# Shaping a nanobody against a death-on-curing family protein

The target is an archaeal protein of the death-on-curing family, or possibly one domain of it. The site is mostly helical, with nonpolar patches among charged and polar side chains.

Target sequence: MVELTAKMIIEIHDTIIQRYGGLPGILCQGTIDYLVSMINDEPDHFKKAALALHLIALHPFNDGQKKTGFQLADNILRMNGLRLSTSKEKICGVLCKIAEYNCMLDEIERRLRENTLET

Starting nanobody: DVQLVESGGGLVQPGGSLRLSCAASGFTFSDYDMGWFRQAPGKEREFIGTILIGGSVFWYAVSEKGRFTISRDNSKNTLYLQMNSLRPEDTAVYYCAREGLVFDDDPEDYWGQGTLVTVSS

Predicted structure:
Amino acid sequence: MVELTAKMIIEIHDTIIQRYGGLPGILCQGTIDYLVSMINDEPDHFKKAALALHLIALHPFNDGQKKTGFQLADNILRMNGLRLSTSKEKICGVLCKIAEYNCMLDEIERRLRENTLET
Amino acid sequence: DVQLVESGGGLVQPGGSLRLSCAASGFTFSDYDMGWFRQAPGKEREFIGTILIGGSVFWYAVSEKGRFTISRDNSKNTLYLQMNSLRPEDTAVYYCAREGLVFDDDPEDYWGQGTLVTVSS
């Protein structure tokens, strides 16, 4: 089983900045390391993906938190034969709720299950 | 126009190895994560893995048990899949993909036409 590493998250962020622009760079390495530890300790792939979306609230990068978080969540789901929905309306709805703060991990997980496609 | 052309498929005996190639054109190869998929007869398309733009970070399907290795050469616009310890269950059409990102205006993956791998004694 391949464990998640901080390098994997940073490379996703690199892809996001290269593709969409924004200021590159890491504000807090410790936040990335913390998230890696939390995701690796979680056995459920939907809960892992919910933790990936938590990245949005932790702001470990200069720019690109939202896109990085969603792409990380999608990569985790793809490893398990699933894929995040590509509907902009559904993605924007999830992002707005997370950006309002106080979204519980259980609530994030529930939204992920609603916005996931099987292969 | 985006073009992905897979090659290197063929007939191979169980336990054998095969290296697939994917020649890419019509887009800036180094800007995109690239993936491999396969589709066995009568089955749905199955994700194998993704290699990120930097060439050293990989996401493999959980079902893969370390027999396959993805690599890329950005200077040659080429994606590779090294397959080892092949089994009859690996018989499938193998597809190269330029992977869309969740936030792209058009987030669909672009696919090649595939290359057939047959594992049979």

All structures and binding outcomes here are computed predictions, not measurements. Numbering is sequential along each chain and follows no antibody scheme. Each mutant is made from, and compared with, the best nanobody so far, called the baseline, and only improvements are carried forward.

## Glycine in place of Asp31, methionine in place of Phe103

Should I prioritize this mutant when choosing which binders to make?

Result: Yes, predicted binding rises, and it becomes the baseline. In CDR3, Met103 keeps the ring's packing against target Lys67 and Phe70, trades Ile91 and Leu95 for Cys92, and adds a backbone hydrogen bond to Lys88. In CDR1, Gly31 exchanges a hydrogen bond to target Gln18 for a backbone bond to Arg19. Either mutation could be responsible.

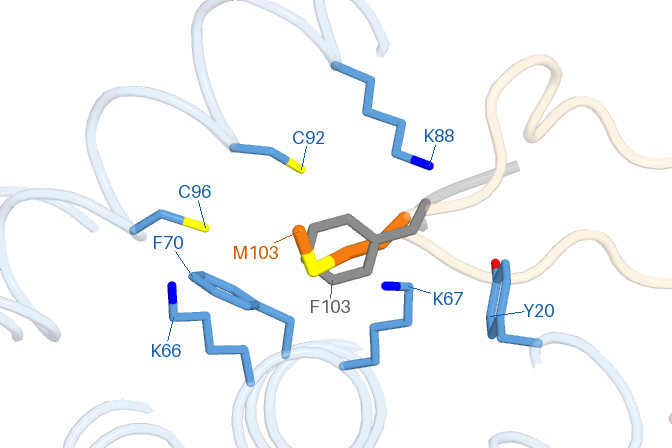
Methionine (orange) in place of Phe103 (gray), with target residues including Lys67, Phe70 and Cys92 in blue. Throughout, dashed lines are the polar contacts of just the one model drawn; the text goes by what most predictions agree on, which may be fewer bonds.

## Phenylalanine in place of Tyr32, valine in place of Leu101, alanine in place of Pro107

True or false: these mutations make a weaker binder.

Result: False; predicted binding barely shifts, and the baseline stays. Phe32 still lies against target Arg19. Val101 keeps target Tyr20 and gains Ile16 but loses Thr15, Arg19 and Gln71, while Ala107 leaves target Lys88. A smaller aliphatic side chain seems tolerable at 101.

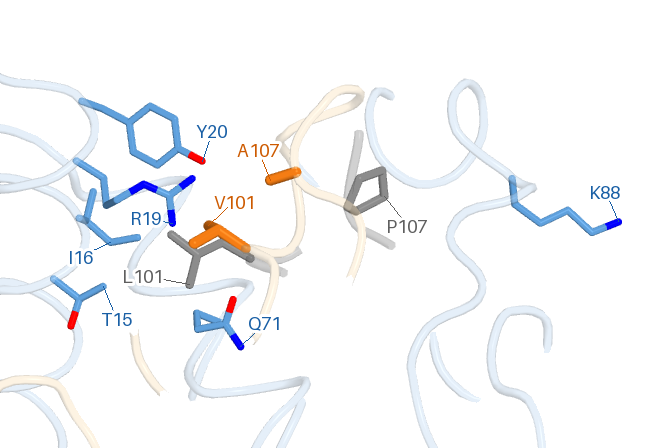
Valine in place of Leu101 and alanine in place of Pro107, with target Ile16, Tyr20 and Lys88.

## Glutamate in place of Gly31, lysine in place of Leu101

With this pair, is binding tightened or loosened?

Result: Greatly loosened in the prediction, and the nanobody shifts. Lys101 brings a positive charge beside target Arg19 and gives up leucine's packing with Thr15, Tyr20 and Gln71. Repulsion may contribute, though Glu31 also loses the backbone bond to that arginine.

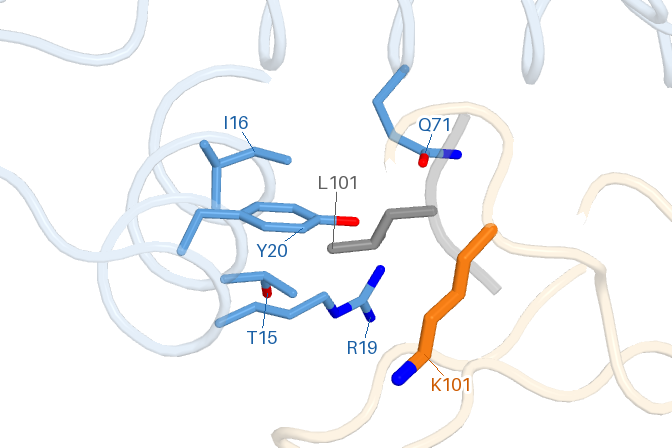
Lysine in place of Leu101, with target Arg19, Tyr20 and Gln71.

## Arginine in place of Gly54, leucine in place of Met103

Could these mutations give a tighter hold?

Result: Yes, the modelled hold is tighter, and both are kept. Gly54 in CDR2 hardly reaches target Glu11, whereas arginine rests against it and forms a salt bridge with Asp14. Leu103 retains target Lys67 and Phe70, gaining Lys66 but losing Cys92 and Lys88. The charge pairing is a plausible cause, although it is not tested alone.

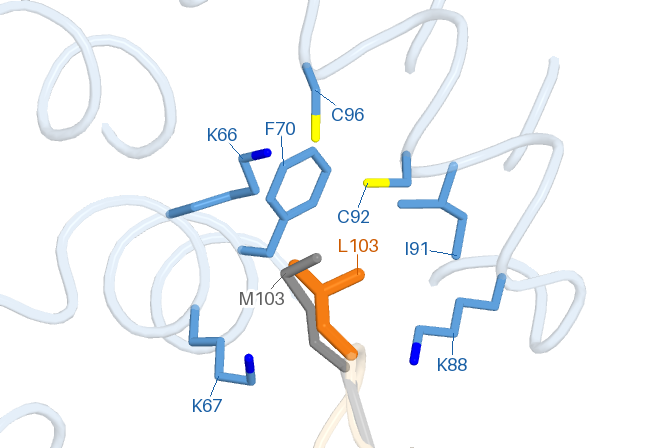
Leucine in place of Met103, with target Lys66, Lys67 and Phe70.

## Arginine in place of Ser56, leucine in place of Phe58, glutamine in place of Leu101

Does this mutant deserve priority?

Result: No, predicted binding falls sharply, and the pose moves. Ser56 hydrogen-bonds to target Lys7 and Glu11; arginine pairs with the glutamate but approaches the like-charged lysine. Gln101 puts a polar amide where leucine packs, losing target Thr15, Arg19 and Gln71. These costs may outweigh Leu58's added contact with target Met8 and Ile12.

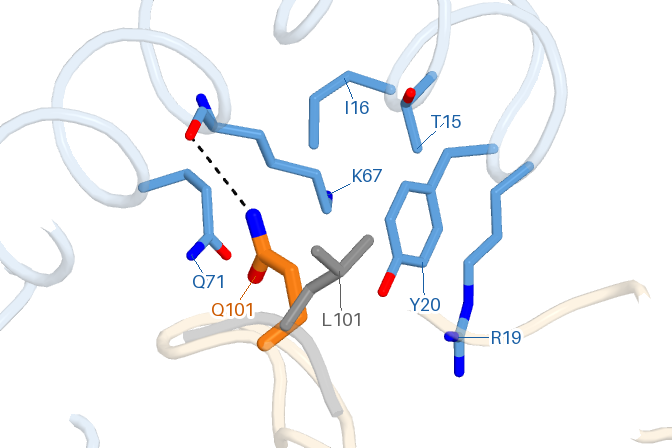
Glutamine in place of Leu101, with target Ile16, Tyr20 and Lys67.

## Tyrosine in place of Leu52, methionine in place of Trp59, isoleucine in place of Asp104

True or false: this combination weakens binding.

Result: True, it is predicted to be far weaker, with no reliable placement on the target. The baseline's Trp59 covers a largely nonpolar target patch including Leu4, Met8, Ile12, Leu72 and Ile76, which methionine probably cannot fill. Ile104 cannot form aspartate's salt bridge to target Arg19, and Tyr52 may be too bulky.

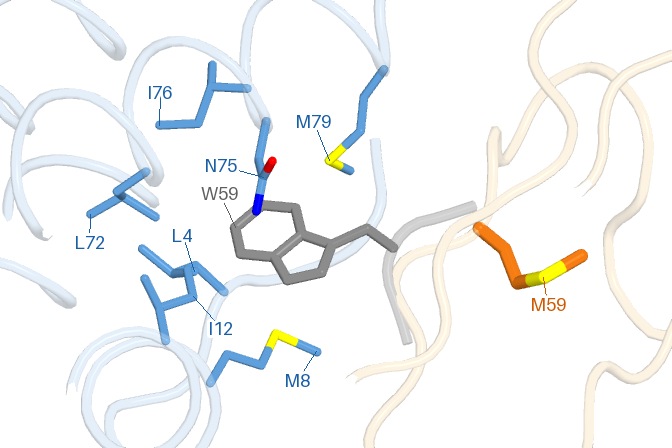
Methionine in place of Trp59, with target Met8, Ile12 and Ile76.

## Tyrosine in place of Val57, threonine in place of Asp104

Do these mutations tighten or loosen binding?

Result: They loosen it, as modelled. Val57 sits against target Lys7, Met8 and Glu11, but the larger tyrosine only grazes Met8. Thr104 keeps a hydrogen bond to target Tyr20 yet, being neutral, forfeits the salt bridge with Arg19. Both losses could matter.

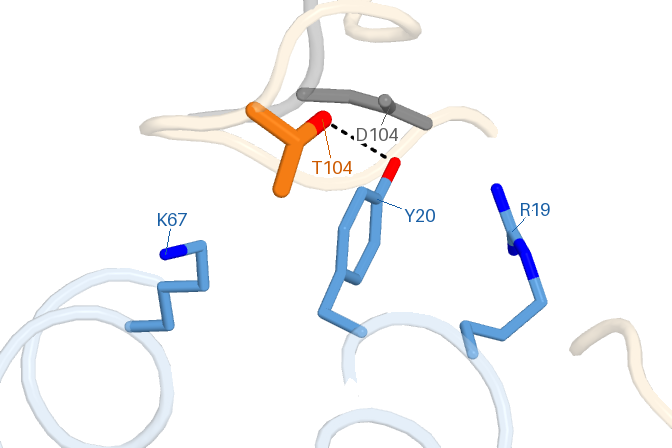
Threonine in place of Asp104, with target Arg19, Tyr20 and Lys67.

## Proline in place of Val57, alanine in place of Gly100

Could this pair strengthen the nanobody's hold?

Result: No, a looser hold is expected. Pro57 meets the same target residues as valine, and Ala100 loses only glancing contacts, so these interactions explain little. Both mutations restrict the backbone and may strain their loops.

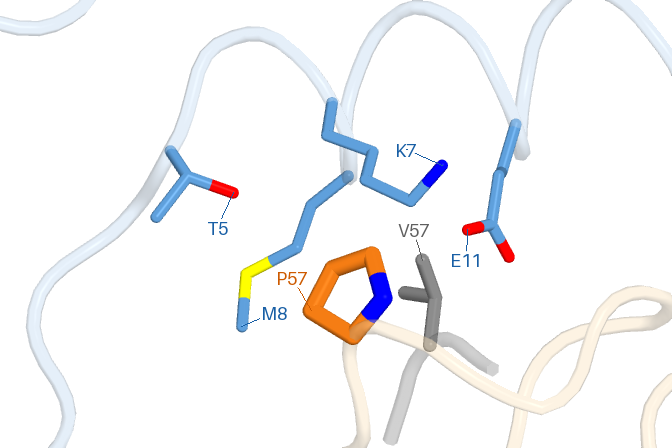
Proline in place of Val57, with target Lys7, Met8 and Glu11.

## Asparagine in place of Arg54, serine in place of Asp109

Should I prioritize these mutations?

Result: No, computed binding falls. Asn54 stays against target Glu11 but lacks the salt bridge to Asp14, and Ser109 loses the bridge to target Arg83. Neutral polar groups appear to be poor substitutes for at least one of these charges.

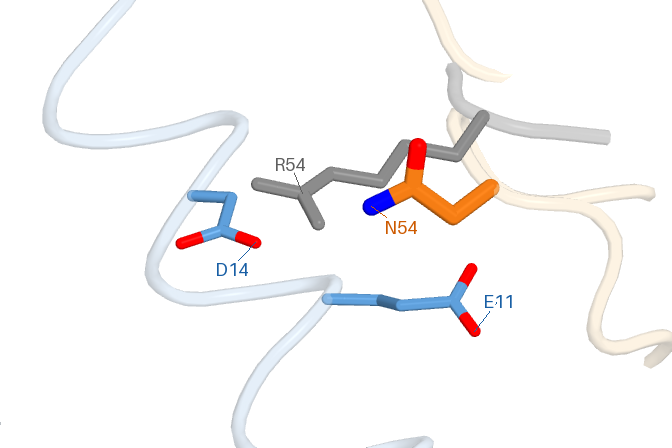
Asparagine in place of Arg54, with target Glu11 and Asp14.

## Asparagine in place of Glu99, leucine in place of Asp104

True or false: this mutant binds more weakly.

Result: True, and by a wide predicted margin. CDR3 loses the salt bridges from Glu99 to target Arg78 and from Asp104 to target Arg19. Leu104 settles against target Tyr20 and Lys67, but that packing apparently cannot repay the lost charge pairing.

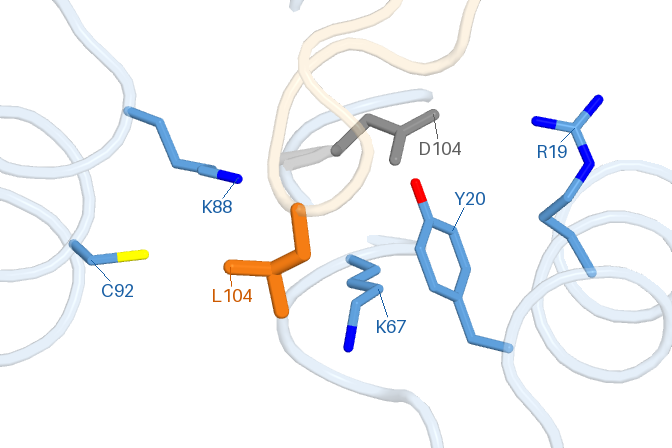
Leucine in place of Asp104, with target Arg19, Tyr20 and Lys67.

## Isoleucine in place of both Leu52 and Val57

With these isoleucines, is binding tightened or loosened?

Result: Much loosened, by the look of the model. Ile52 keeps target Glu11 and Ile12, while Ile57 loses valine's packing and merely brushes target Met8. Binder Asp33 and Thr50 also lose hydrogen bonds. The contacts only partly explain so large a drop, which suggests that CDR2 is sensitive to shape.

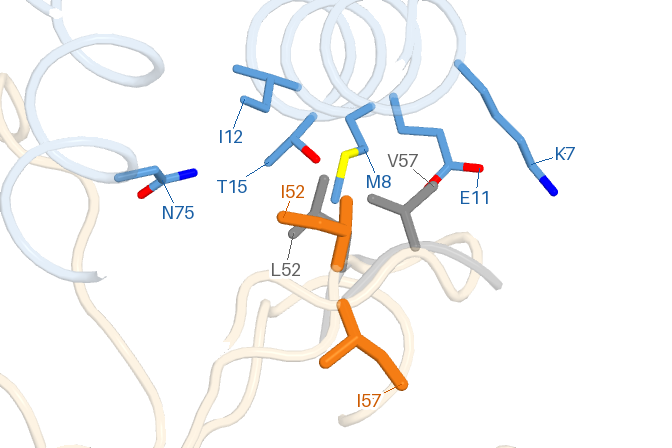
Isoleucine in place of Leu52 and Val57, with target Met8, Glu11 and Ile12.

## Tryptophan in place of Asp33, arginine in place of Ile53, methionine in place of Leu103

Could this combination give a tighter hold?

Result: Yes, a tighter hold is predicted, making this the baseline. Trp33 preserves a hydrogen bond to target Thr15 and spreads its ring across Ile12, Gln71 and Asn75. Arg53 keeps isoleucine's packing, adding a salt bridge to target Asp14 and a hydrogen bond to Thr15. Met103 stays on target Lys67 and Phe70. The added contacts suggest a role for 33 and 53, though neither is isolated.

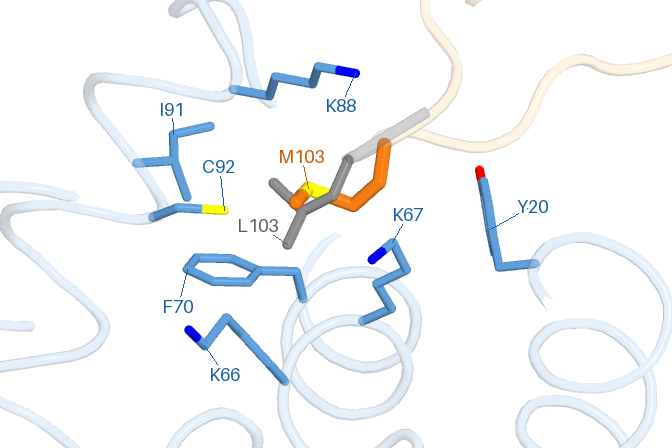
Methionine in place of Leu103, with target Lys66, Lys67 and Phe70.

## Tyrosine in place of Trp33, glycine in place of Arg54

Is this a mutant to prioritize?

Result: No, expected binding falls. Tyr33 keeps target Thr15 and Gln71 but no longer reaches Ile12 or Asn75, and Gly54 cannot pair with target Asp14. The smaller ring, the missing charge or both may be responsible.

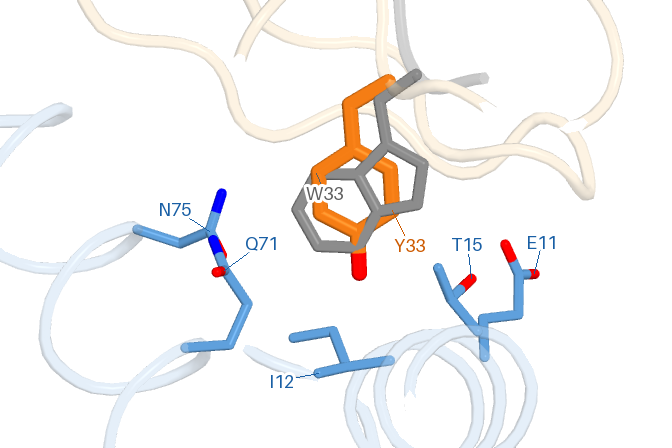
Tyrosine in place of Trp33, with target Ile12, Thr15, Gln71 and Asn75.

## Lysine in place of Leu52, asparagine in place of Arg54, methionine in place of Val102

True or false: these mutations weaken the binder.

Result: True, computed binding is far weaker, and no dependable pose emerges. The baseline's Val102 nestles among target Phe70, Gln71, Asp74 and Leu84, where methionine may be too long. Lys52 adds charge at a packing position, and Asn54 removes a partner for target Asp14.

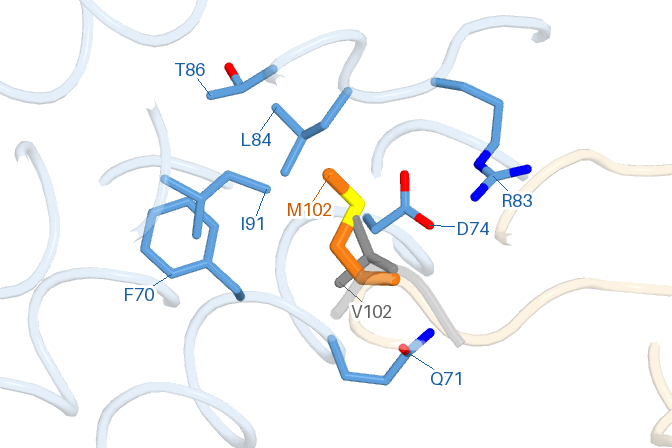
Methionine in place of Val102, with target Phe70, Gln71, Asp74 and Leu84.

## Aspartate in place of Gly31, phenylalanine in place of Trp33, glutamate in place of Asp104

Is binding tightened or loosened here?

Result: Seemingly neither, in the prediction, so the baseline stands. Phe33 still covers target Ile12, Thr15 and Gln71, and Glu104 preserves the salt bridge to target Arg19. Asp31 hydrogen-bonds to target Gln18 and Arg19, perhaps offsetting the packing that binder Val57 loses.

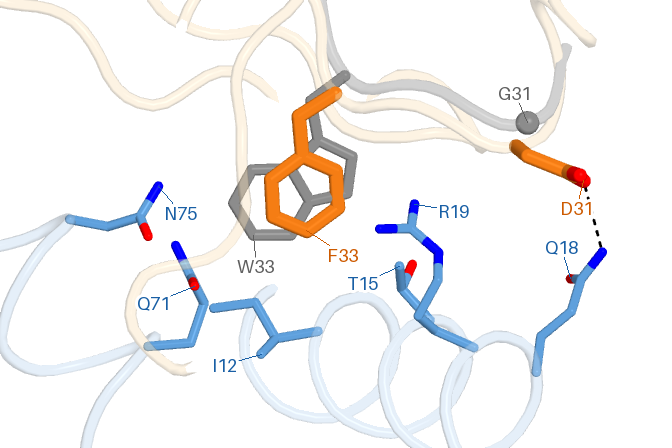
Phenylalanine in place of Trp33 and aspartate in place of Gly31, with target Ile12, Thr15 and Gln18.

## Phenylalanine in place of Leu101, glutamine in place of Pro107

Could this mutant grip the target more tightly?

Result: No, its modelled grip is looser. Phe101 touches target Thr15 and Arg19 but loses Tyr20 and Gln71, suggesting that a flat ring fits less well than leucine. Gln107 gains a hydrogen bond to the backbone of target Thr86, apparently too little to compensate.

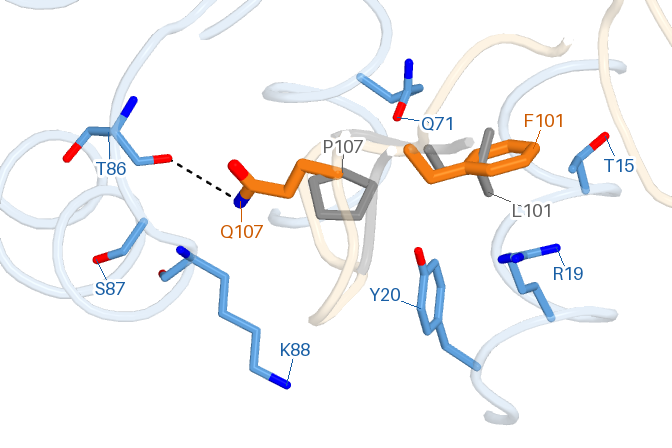
Phenylalanine in place of Leu101 and glutamine in place of Pro107, with target Arg19, Tyr20 and Thr86.

## Isoleucine in place of Leu52, aspartate in place of Gly100

Should I give this pair priority?

Result: No, predicted binding drops steeply. Asp100 loses glycine's backbone hydrogen bond to target Arg83 and finds no lasting partner. Ile52 still meets target Glu11, but both mutants carrying it fare badly, so branching near the backbone may be unwelcome.

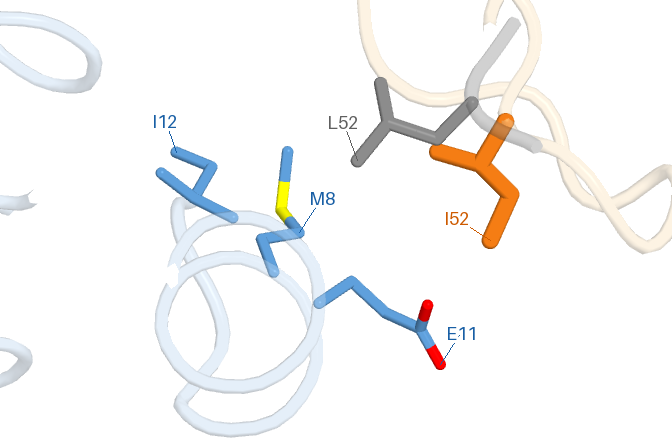
Isoleucine in place of Leu52, with target Met8, Glu11 and Ile12.

## Tryptophan in place of both Glu99 and Leu101, glutamate in place of Gly100

True or false: this CDR3 makes a weaker binder.

Result: True, far weaker binding is expected, and the complex cannot be modelled with confidence. Trp99 removes the charge that pairs with target Arg78, and enlarging consecutive residues probably crowds the loop.

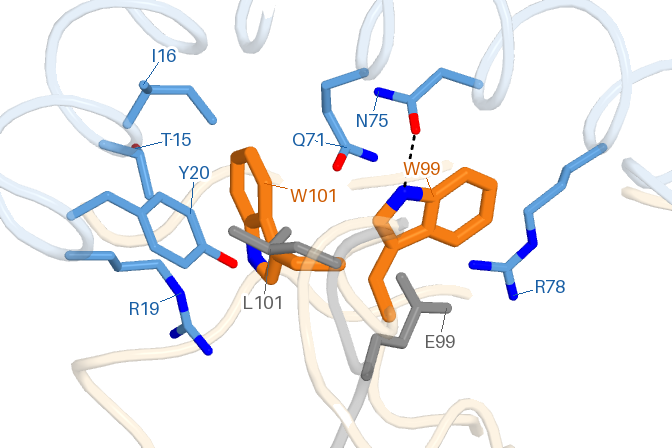
Tryptophan in place of Glu99 and Leu101, with target Tyr20, Gln71 and Arg78.

## Aspartate in place of Thr50, tryptophan in place of Asp105

Does this pair tighten or loosen binding?

Result: It greatly loosens predicted binding, leaving no trustworthy pose to explain why. In the baseline, Thr50 hydrogen-bonds to target Arg78 and Asp105 pairs with target Lys88. Tryptophan cannot make that salt bridge, and Asp50 might be costly to bury even near an arginine.

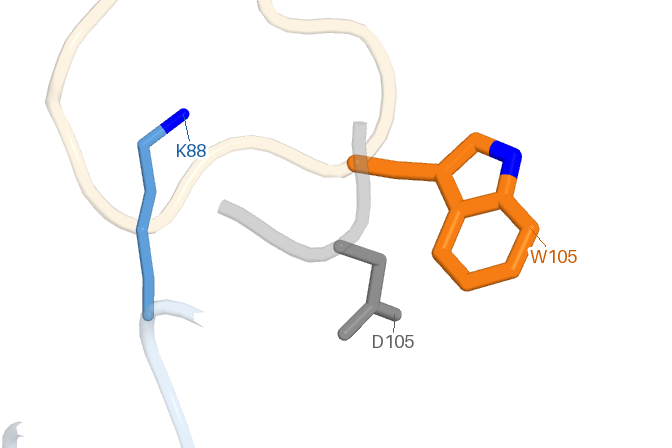
Tryptophan in place of Asp105, with target Lys88.

## The best design and what the target wants

The best design has glycine in place of Asp31, tryptophan in place of Asp33, arginine in place of both Ile53 and Gly54, and methionine in place of Phe103. It is predicted to bind far better than the start, with a confidently modelled interface.

Final nanobody: DVQLVESGGGLVQPGGSLRLSCAASGFTFSGYWMGWFRQAPGKEREFIGTILRRGSVFWYAVSEKGRFTISRDNSKNTLYLQMNSLRPEDTAVYYCAREGLVMDDDPEDYWGQGTLVTVSS

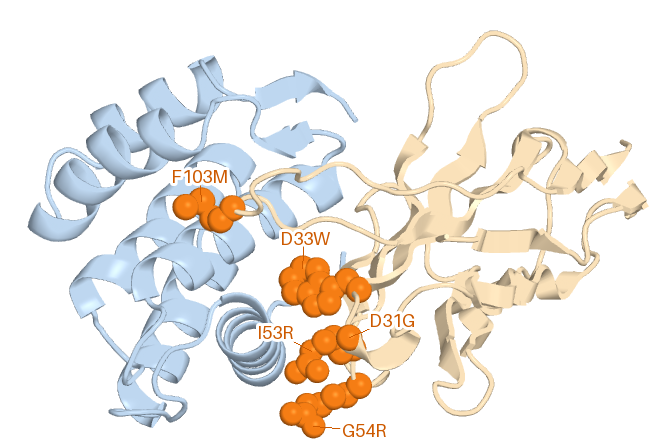
The final complex, with the target pale blue, the binder pale orange and the changed side chains as orange spheres.

The predictions favor an aromatic and aliphatic core: Trp59 on the target's nonpolar patch, tryptophan or phenylalanine at 33 reaching target Ile12, and Val102 with a flexible methionine or leucine at 103 against target Phe70. Leucine or valine suits 101.

Around that core, they favor complementary charges: arginines at 53 and 54 facing target Asp14, and acids at 99, 104, 105 and 109 facing target Arg78, Arg19, Lys88 and Arg83, respectively.

Because the mutations come in groups, these individual preferences remain inferences. On that basis, the predictions argue against removing those charges, enlarging Gly100, putting polar or aromatic side chains at 101, or replacing Leu52 and Val57, even with isoleucine.